Nanobody substitutions against a DUF177 domain-containing protein

The target was a DUF177 domain-containing protein from Verrucomicrobiota, possibly a single domain of the full protein.

Target sequence: MIKIHINQIPEGETLHLEGEMDPASLGLEEGGAQPLGLLSYTLDVGLSAGGLFATGTLAQKMKMTCVSCLQPFEYCLMVENFALQKELDGCELVDLTFEVREDIHLLLPMHPRCDLGGDKKCPVQFPQRVASSQEVSEARPVWAALDHIKL

Starting nanobody: QVQLQESGGGLVQAGSSLRLACAATGSIDSNSFMGWYRQAPGKQRGMVAIIFGDGKTFYADSVKGRFTISRDNAKNTVYLQMNSLKPEDTATYYCHAQVSIGGSSRNRYEGYWGQGTQVTVSS

Here is the predicted structure of the unmutated complex.
Amino acid sequence: MIKIHINQIPEGETLHLEGEMDPASLGLEEGGAQPLGLLSYTLDVGLSAGGLFATGTLAQKMKMTCVSCLQPFEYCLMVENFALQKELDGCELVDLTFEVREDIHLLLPMHPRCDLGGDKKCPVQFPQRVASSQEVSEARPVWAALDHIKL
Amino acid sequence: QVQLQESGGGLVQAGSSLRLACAATGSIDSNSFMGWYRQAPGKQRGMVAIIFGDGKTFYADSVKGRFTISRDNAKNTVYLQMNSLKPEDTATYYCHAQVSIGGSSRNRYEGYWGQGTQVTVSS
Repeated sequence: MIKIHINQIPEGETLHLEGEMDPASLGLEEGGAQPLGLLSYTLDVGLSAGGLFATGTLAQKMKMTCVSCLQPFEYCLMVENFALQKELDGCELVDLTFEVREDIHLLLPMHPRCDLGGDKKCPVQFPQRVASSQEVSEARPVWAALDHIKL
Repeated sequence: QVQLQESGGGLVQAGSSLRLACAATGSIDSNSFMGWYRQAPGKQRGMVAIIFGDGKTFYADSVKGRFTISRDNAKNTVYLQMNSLKPEDTATYYCHAQVSIGGSSRNRYEGYWGQGTQVTVSS
């Protein structure tokens, strides 16, 4: 739980917070990820226009299953650009857990592969095509084309 | 797409002043903000100062009273005036923009970073 007492936030300054929270409330298993340890956060929180803003980073190590080789692997999910503005509605205590959960779920890989972190290779490799373009409009890679081929 | 270009870093003696500038391309509305972050070797990147599109400013405790963030909307440029510099202020300074993209329950953002400019303060 990331809970903030608004009376601790000085005017014209941010309240700097570093800490860890139990990832149980984040529902990572629903997204196919098993949390490894606590969620780490570094936040700067301030009051603007009768509301609260927060900016910072989140980190959560997790275990996932590679969709290609089916082996488990560890991944550190980094939310490098966590930011929000939230109306207080007269509340003195603000809980940011829901917003943390939303941003983490937006970044969970839909099709996790063990080479996601860039520091290893998946033992199951697809044959590479001869690359002629790197444009996003070629979002149908070889594996997607193979789904349409009757072997 | 927002691009950020920093300038104004350098090597100075303690007690000196520097002014950093960050020129931005793209539209930044009143709910968006820009700011300066810094990272010393072996440390995490930390917030220094932020300024919202409506001109409201916020500072880290360690720089309040010494640093001033300001914005020139006509030039789409954010400045950081750094006075009474200390060796502890030595870091790479990064311009940052959080561009509002709306949202149903809260304001959401896309974040952009500059390349960084080095500030070194000798004793």

The site spanned target strands carrying F53, T55 and A83 to Q85, a loop around G12, and a helix bearing the acidic E99, E102 and D103. The nanobody's CDR2 lay against F53 and the loop, while CDR3 ran along A83 to Q85 and reached the helix. Numbering is sequential along each chain and follows no antibody scheme. Every structure and outcome here reflects how a prediction model saw the interface, and none was measured in a lab.

Substituted residues are always the nanobody's, and the partners they touch are the target's.

1. The first variant combined F52M in CDR2 with N107Y and E110Y in CDR3. F52 had packed on F53, N107 had shared a backbone hydrogen bond with Q85, and E110 had only grazed N81. It came out ahead of the starting design in the prediction, and all three substitutions were carried forward. M52 touched S48 and Q85 as well as F53, while neither new tyrosine made a steady contact. Nanobody N31 gained a hydrogen bond to Q85, F33 packed on T55, and Q98 replaced Y37 as the hydrogen-bond partner of T55. Flexible methionine may have fitted this surface better than a rigid ring, but its effect was not isolated.

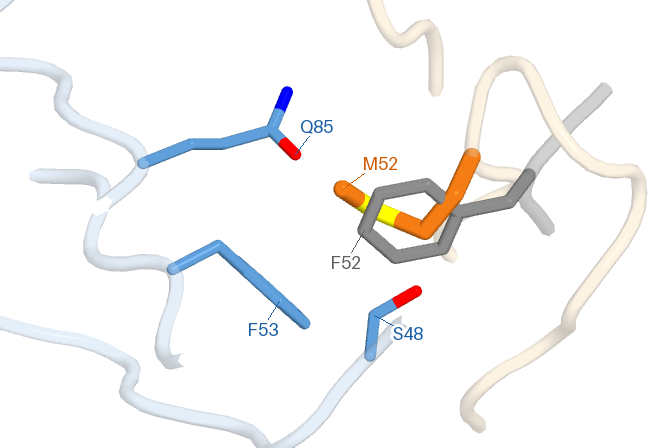
F52M near target S48, F53 and Q85, with the old side chain gray, the new one orange and target residues blue. Here and below, any dashes link polar atoms that lie close in one sampled model; the text counts only contacts that most of the models share.

2. D29N in CDR1 was tried with Y109N and Y110R in CDR3. Of the old residues, only Y109 had held steady contacts, packing on A83 and L84 and hydrogen bonding to Q85. Computed binding fell sharply below the running best, and the nanobody could not be placed reliably. Asparagine is too small to cover what the ring covered, a plausible but unseparated cause.

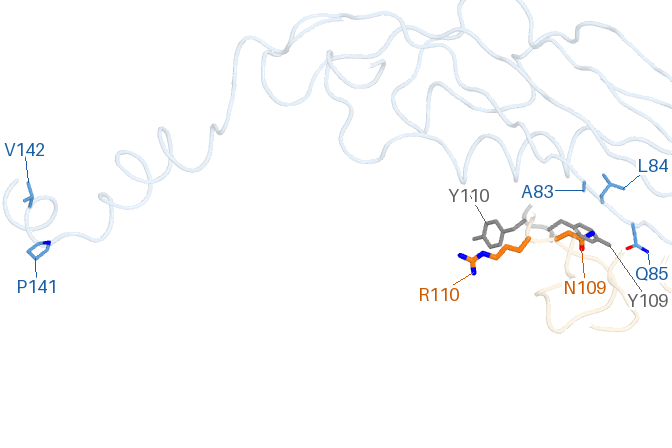
Y109N and Y110R with target A83, L84 and Q85.

3. I50M changed a CDR2 residue that had packed on F53, and Y109E replaced the tyrosine lying on A83 and L84. The pair was expected to hurt badly. No dependable binding mode emerged. Glutamate would put a charge against a nonpolar patch, though losing the branched shape of I50 may also have mattered.

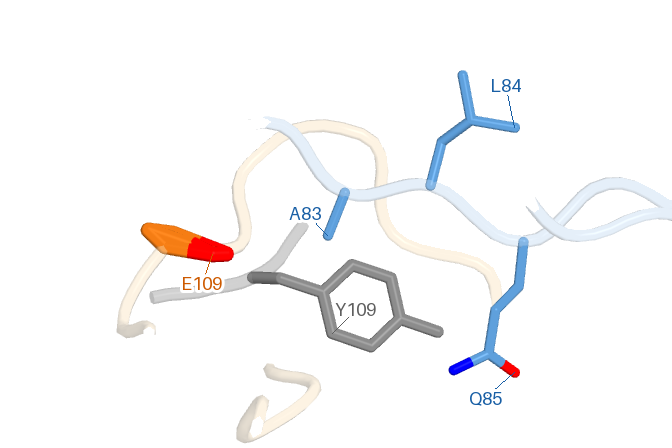
Y109E beside target A83, L84 and Q85.

4. Y109M alone replaced the residue touching A83, L84 and Q85. It came out far behind in the prediction, with no convincing placement on the target. Hydrophobic character was apparently not enough here, since methionine has neither tyrosine's flat ring nor its hydroxyl.

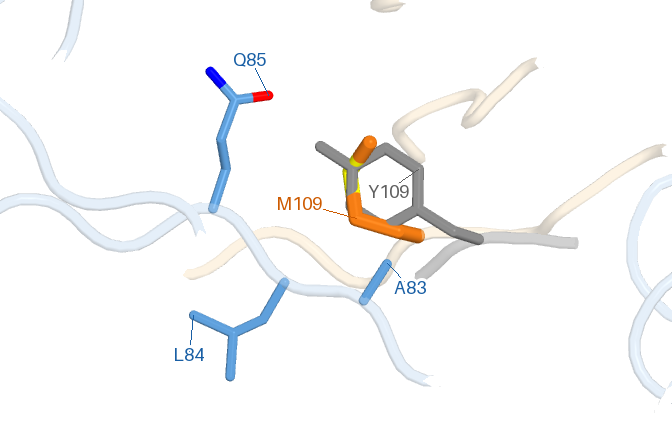
Y109M against target A83, L84 and Q85.

5. F33L in CDR1 came with I101N and G111I in CDR3. F33 had packed on T55 and A83, I101 had no lasting partner, and G111 had brushed N81. Computed binding went down steeply, and the model found no clear way to dock the variant. Leucine may have left a gap over the strands, or isoleucine may have crowded the base of CDR3.

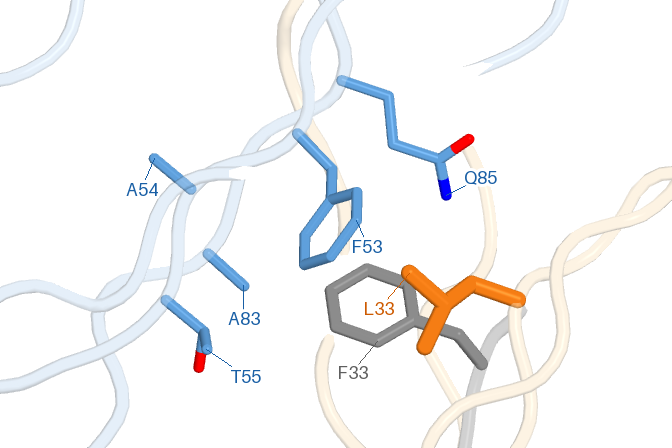
F33L with target F53, T55 and A83.

6. Q98R, Y109F and G111D all fell in CDR3. Q98 had hydrogen bonded to T55 and packed on A83, Y109 had lain along A83 to Q85, and G111 had sat at the edge of N81. The set was expected to hurt greatly, and its position on the target was uncertain. Phenylalanine lacks the hydroxyl, but two new charges arrived too, so this did not show that the hydroxyl was essential.

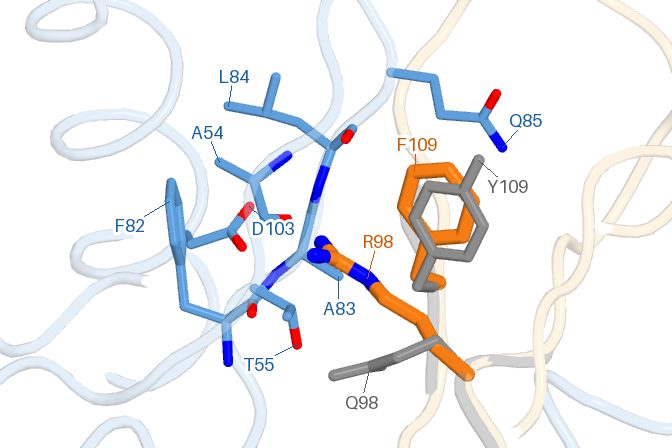
Q98R and Y109F, laid onto the earlier design's pose, with target T55, A83, L84 and Q85.

7. I50V shortened a side chain resting on F53, while Y110R replaced one with no steady partner. This variant came out behind the running best in the prediction. V50 still touched F53, and R110 found no partner either. Nanobody F58 gained contact with G46, but Q98 lost its hydrogen bond to T55. That loss or looser packing by valine may explain the decline.

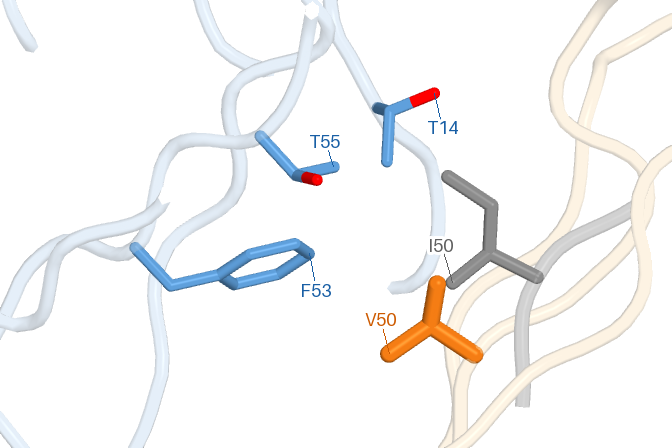
I50V near target T14, F53 and T55.

8. M52F, K56G and F58Y were made together in CDR2. M52 had touched S48, F53 and Q85, and K56 had packed on S48 and hydrogen bonded to the L47 backbone. F58 had covered G12 to T14, L47, S48 and F53. Computed binding dropped a long way, and no trustworthy complex formed. Removing the lysine side chain while stiffening position 52 may have unsettled the loop, but no single substitution could be blamed.

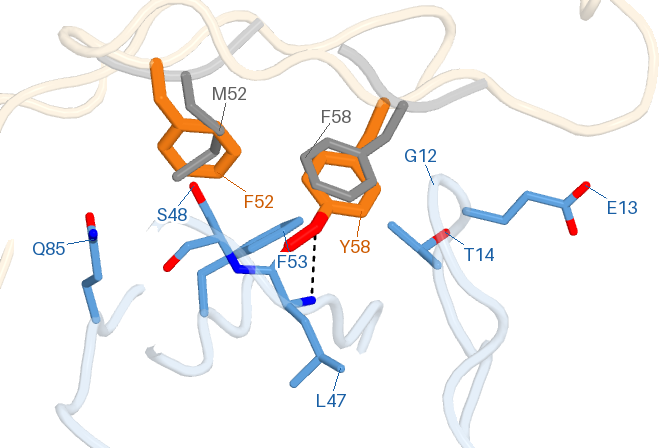
F58Y and M52F with target G12, L47, S48, F53 and Q85.

9. S100Y and I101L altered CDR3 residues without steady contacts, and Y109R replaced the ring on A83 and L84. The prediction put this variant far behind and gave it no settled position. Despite the target's acidic helix, arginine was probably a poor match for this nonpolar spot, though the other substitutions may have contributed.

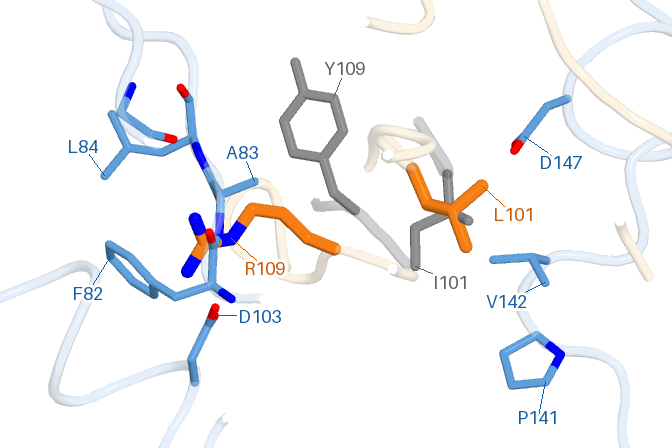
Y109R and I101L, laid onto the earlier design's pose, with target A83, L84 and D103.

10. Y110G alone removed a side chain that had no steady hold on the target. Computed binding went up, and the variant became the running best. G110 merely skimmed N81, but the backbone of neighboring Y109 gained a hydrogen bond to that residue, while nanobody F58 lost contact with T14. Less bulk and more backbone freedom probably let CDR3 settle against the target.

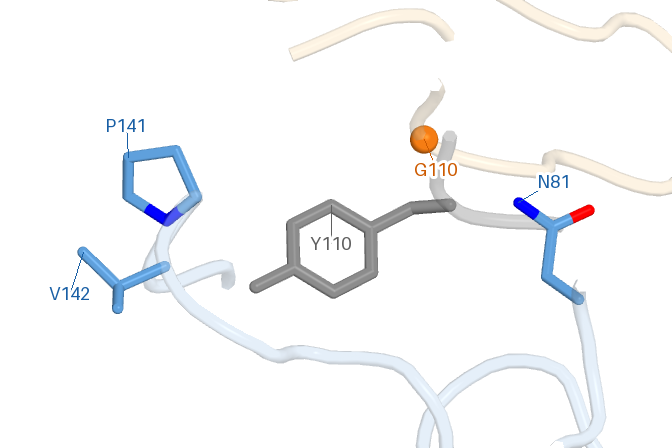
Y110G with target N81, P141 and V142.

11. S100P changed a residue with no stable partner. It came with Y109M, where tyrosine had packed on A83 and L84 and hydrogen bonded to N81 and Q85. Together they were expected to hurt severely. P100 made no steady contact, and M109 kept the packing but neither hydrogen bond. Elsewhere, the bonds from Y59 to G12 and from Q98 to T55 disappeared, as did F58 packing on L47. New contacts from F58 to T14 and Y107 to Q85 apparently did not compensate. Tyrosine's polar contacts seemed to matter, although proline may also have strained the loop.

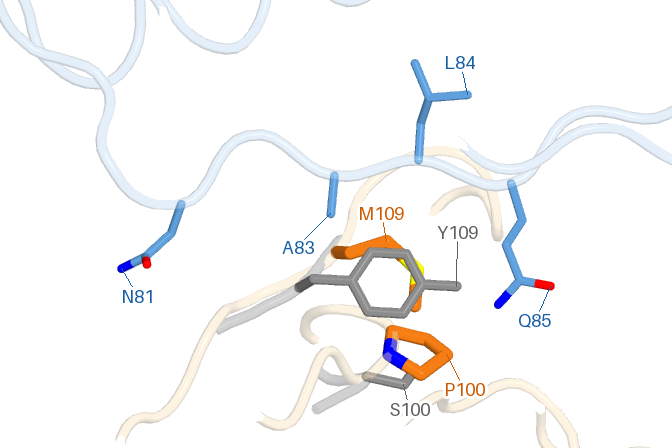
Y109M and S100P with target N81, A83, L84 and Q85.

12. M52F and F58H changed two CDR2 residues packed around S48 and F53. R108Y removed a CDR3 arginine that had formed salt bridges with E102 and D103 and touched L106. The variant finished well behind in the prediction, without a credible docked arrangement. Tyrosine cannot supply the positive charge and histidine is more polar than phenylalanine, so both ends of the interface may have suffered.

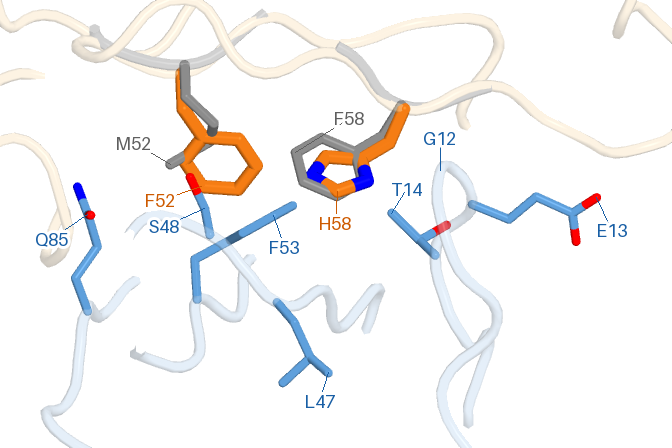
F58H and M52F, laid onto the earlier design's pose, with target G12, L47, S48 and F53.

13. Y109M was tested alone with G110 in place, replacing the tyrosine that touched N81 and A83 to Q85. Computed binding plunged, and the placement was unreliable. The result matched variant 4, suggesting that the need for tyrosine held with either neighbor.

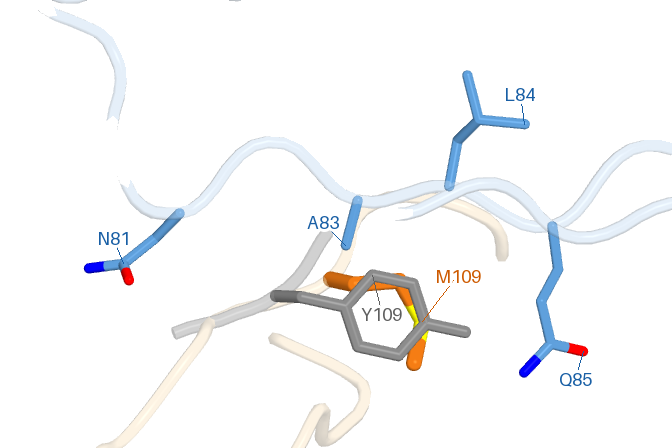
Y109M with target N81, A83, L84 and Q85.

14. N31S, H96S and G111N came together. The backbone of N31 in CDR1 had hydrogen bonded to Q85, H96 had lightly touched T55 and N81, and G111 had grazed N81. The combination came out far behind in the prediction. The nanobody shifted on the target, leaving S31 only faintly in touch with Q85 and S96 without a partner. N111 hydrogen bonded to the N81 backbone, and framework residues Y37 and R45 engaged T55 and E80. These gains apparently did not repay the lost packing of F33 on T55, K56 on S48 and F58 on L47.

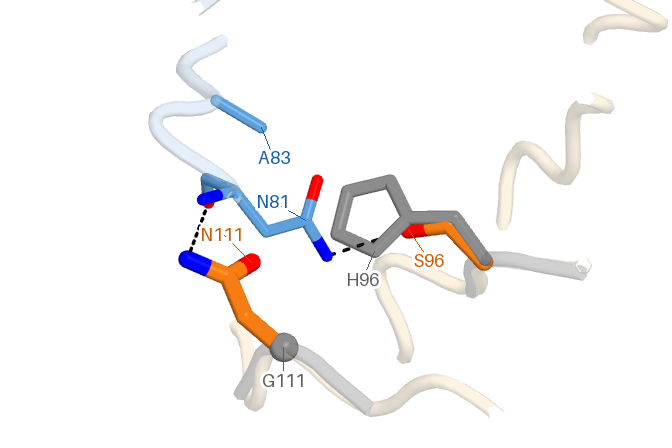
G111N and H96S near target N81 and A83, with the old binder laid onto the new pose.

15. M52F, K56R and G110P replaced the methionine on S48, F53 and Q85, the lysine bonded to the L47 backbone, and the glycine beside N81. They were expected to hurt considerably, and the model could not settle on a complex. Proline may have removed the freedom that glycine had provided. M52F appeared only alongside other substitutions, so its own cost stayed unknown.

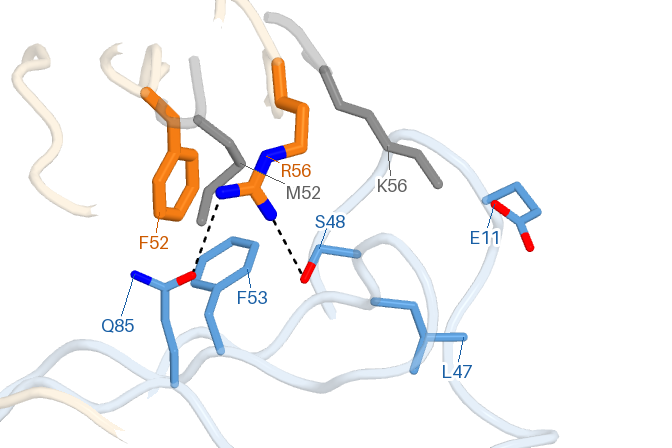
M52F and K56R with target L47, S48, F53 and Q85.

16. Y59H changed a CDR2 residue whose backbone had bonded to G12. Y109W enlarged the ring lying along A83 to Q85, and G111R added a long side chain near N81. Computed binding went down heavily, with no well-supported position on the target. Tryptophan or arginine could have crowded CDR3 away from the strand, but no contacts were available to check this.

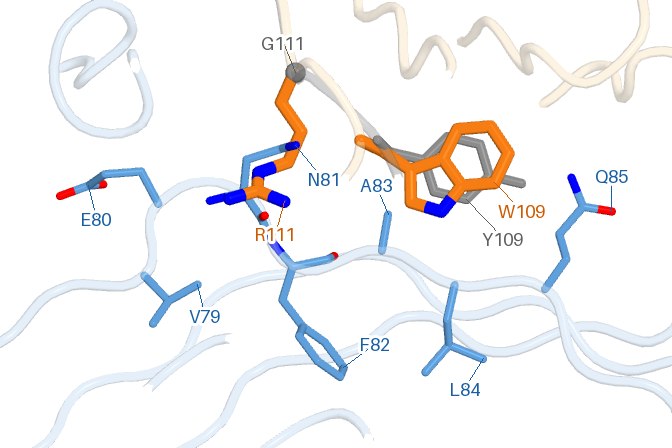
Y109W and G111R, laid onto the earlier design's pose, with target N81, A83, L84 and Q85.

17. F58Y and Y59I changed adjacent CDR2 residues. F58 had packed on G12, E13, L47, S48 and F53, and Y59 had shared a backbone hydrogen bond with G12. The pair was expected to help and became the running best. Y58 kept its packing except on S48 and added a hydrogen bond to the L47 backbone, while I59 preserved the bond to G12. Nanobody M52 and K56 also left S48, and K64 stopped packing on E13. The new hydroxyl was a plausible source of the gain, though Y59I may have shared in it. F58Y had also been in variant 8, whose loss therefore probably depended on its companion substitutions.

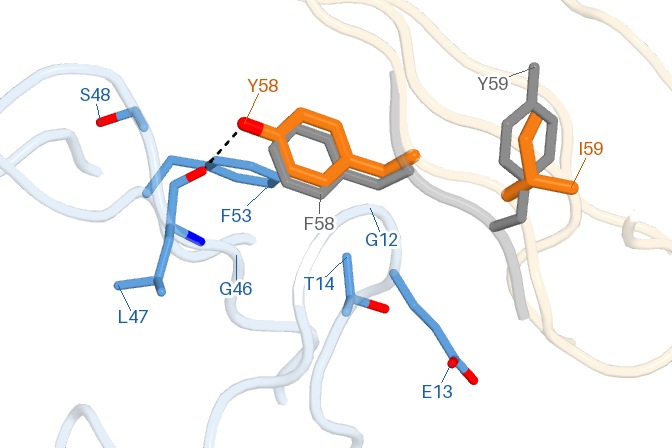
F58Y and Y59I with target G12, E13, L47 and F53.

Variant 17 was the best overall, differing from the start by F52M, F58Y, Y59I, N107Y and E110G. It came out far ahead of the starting design in the prediction, although confidence in its interface was only moderate.

Final nanobody: QVQLQESGGGLVQAGSSLRLACAATGSIDSNSFMGWYRQAPGKQRGMVAIIMGDGKTYIADSVKGRFTISRDNAKNTVYLQMNSLKPEDTATYYCHAQVSIGGSSRYRYGGYWGQGTQVTVSS

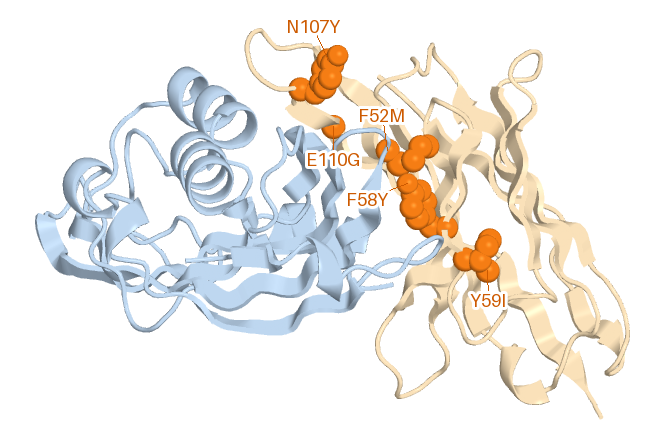
The whole final complex, with the target pale blue, the binder pale orange and the side chains that differ from the start as orange spheres.

The predictions favored a nanobody that covered target F53 with hydrophobic side chains, namely F33, I50, M52 and Y58, the last also hydrogen bonding to the L47 backbone. K56 bonded to that backbone too, while position 59 held G12 through its main chain and accepted tyrosine or isoleucine. The clearest preference was for tyrosine at 109, packing on A83 and L84 and hydrogen bonding to Q85, with a small, flexible glycine next to it at 110. The polar Q98 reached T55 and N81, and the positive R106 and R108 paired with E102 and D103 on the acidic helix, though none of these was tested alone.

The main thing to avoid, by these predictions, was replacing Y109, since every variant that did so fell far behind. Replacing G111, shrinking F33, returning to phenylalanine at 52 and removing the charge at 108 also accompanied large computed losses, but only in combinations, so those warnings were less certain.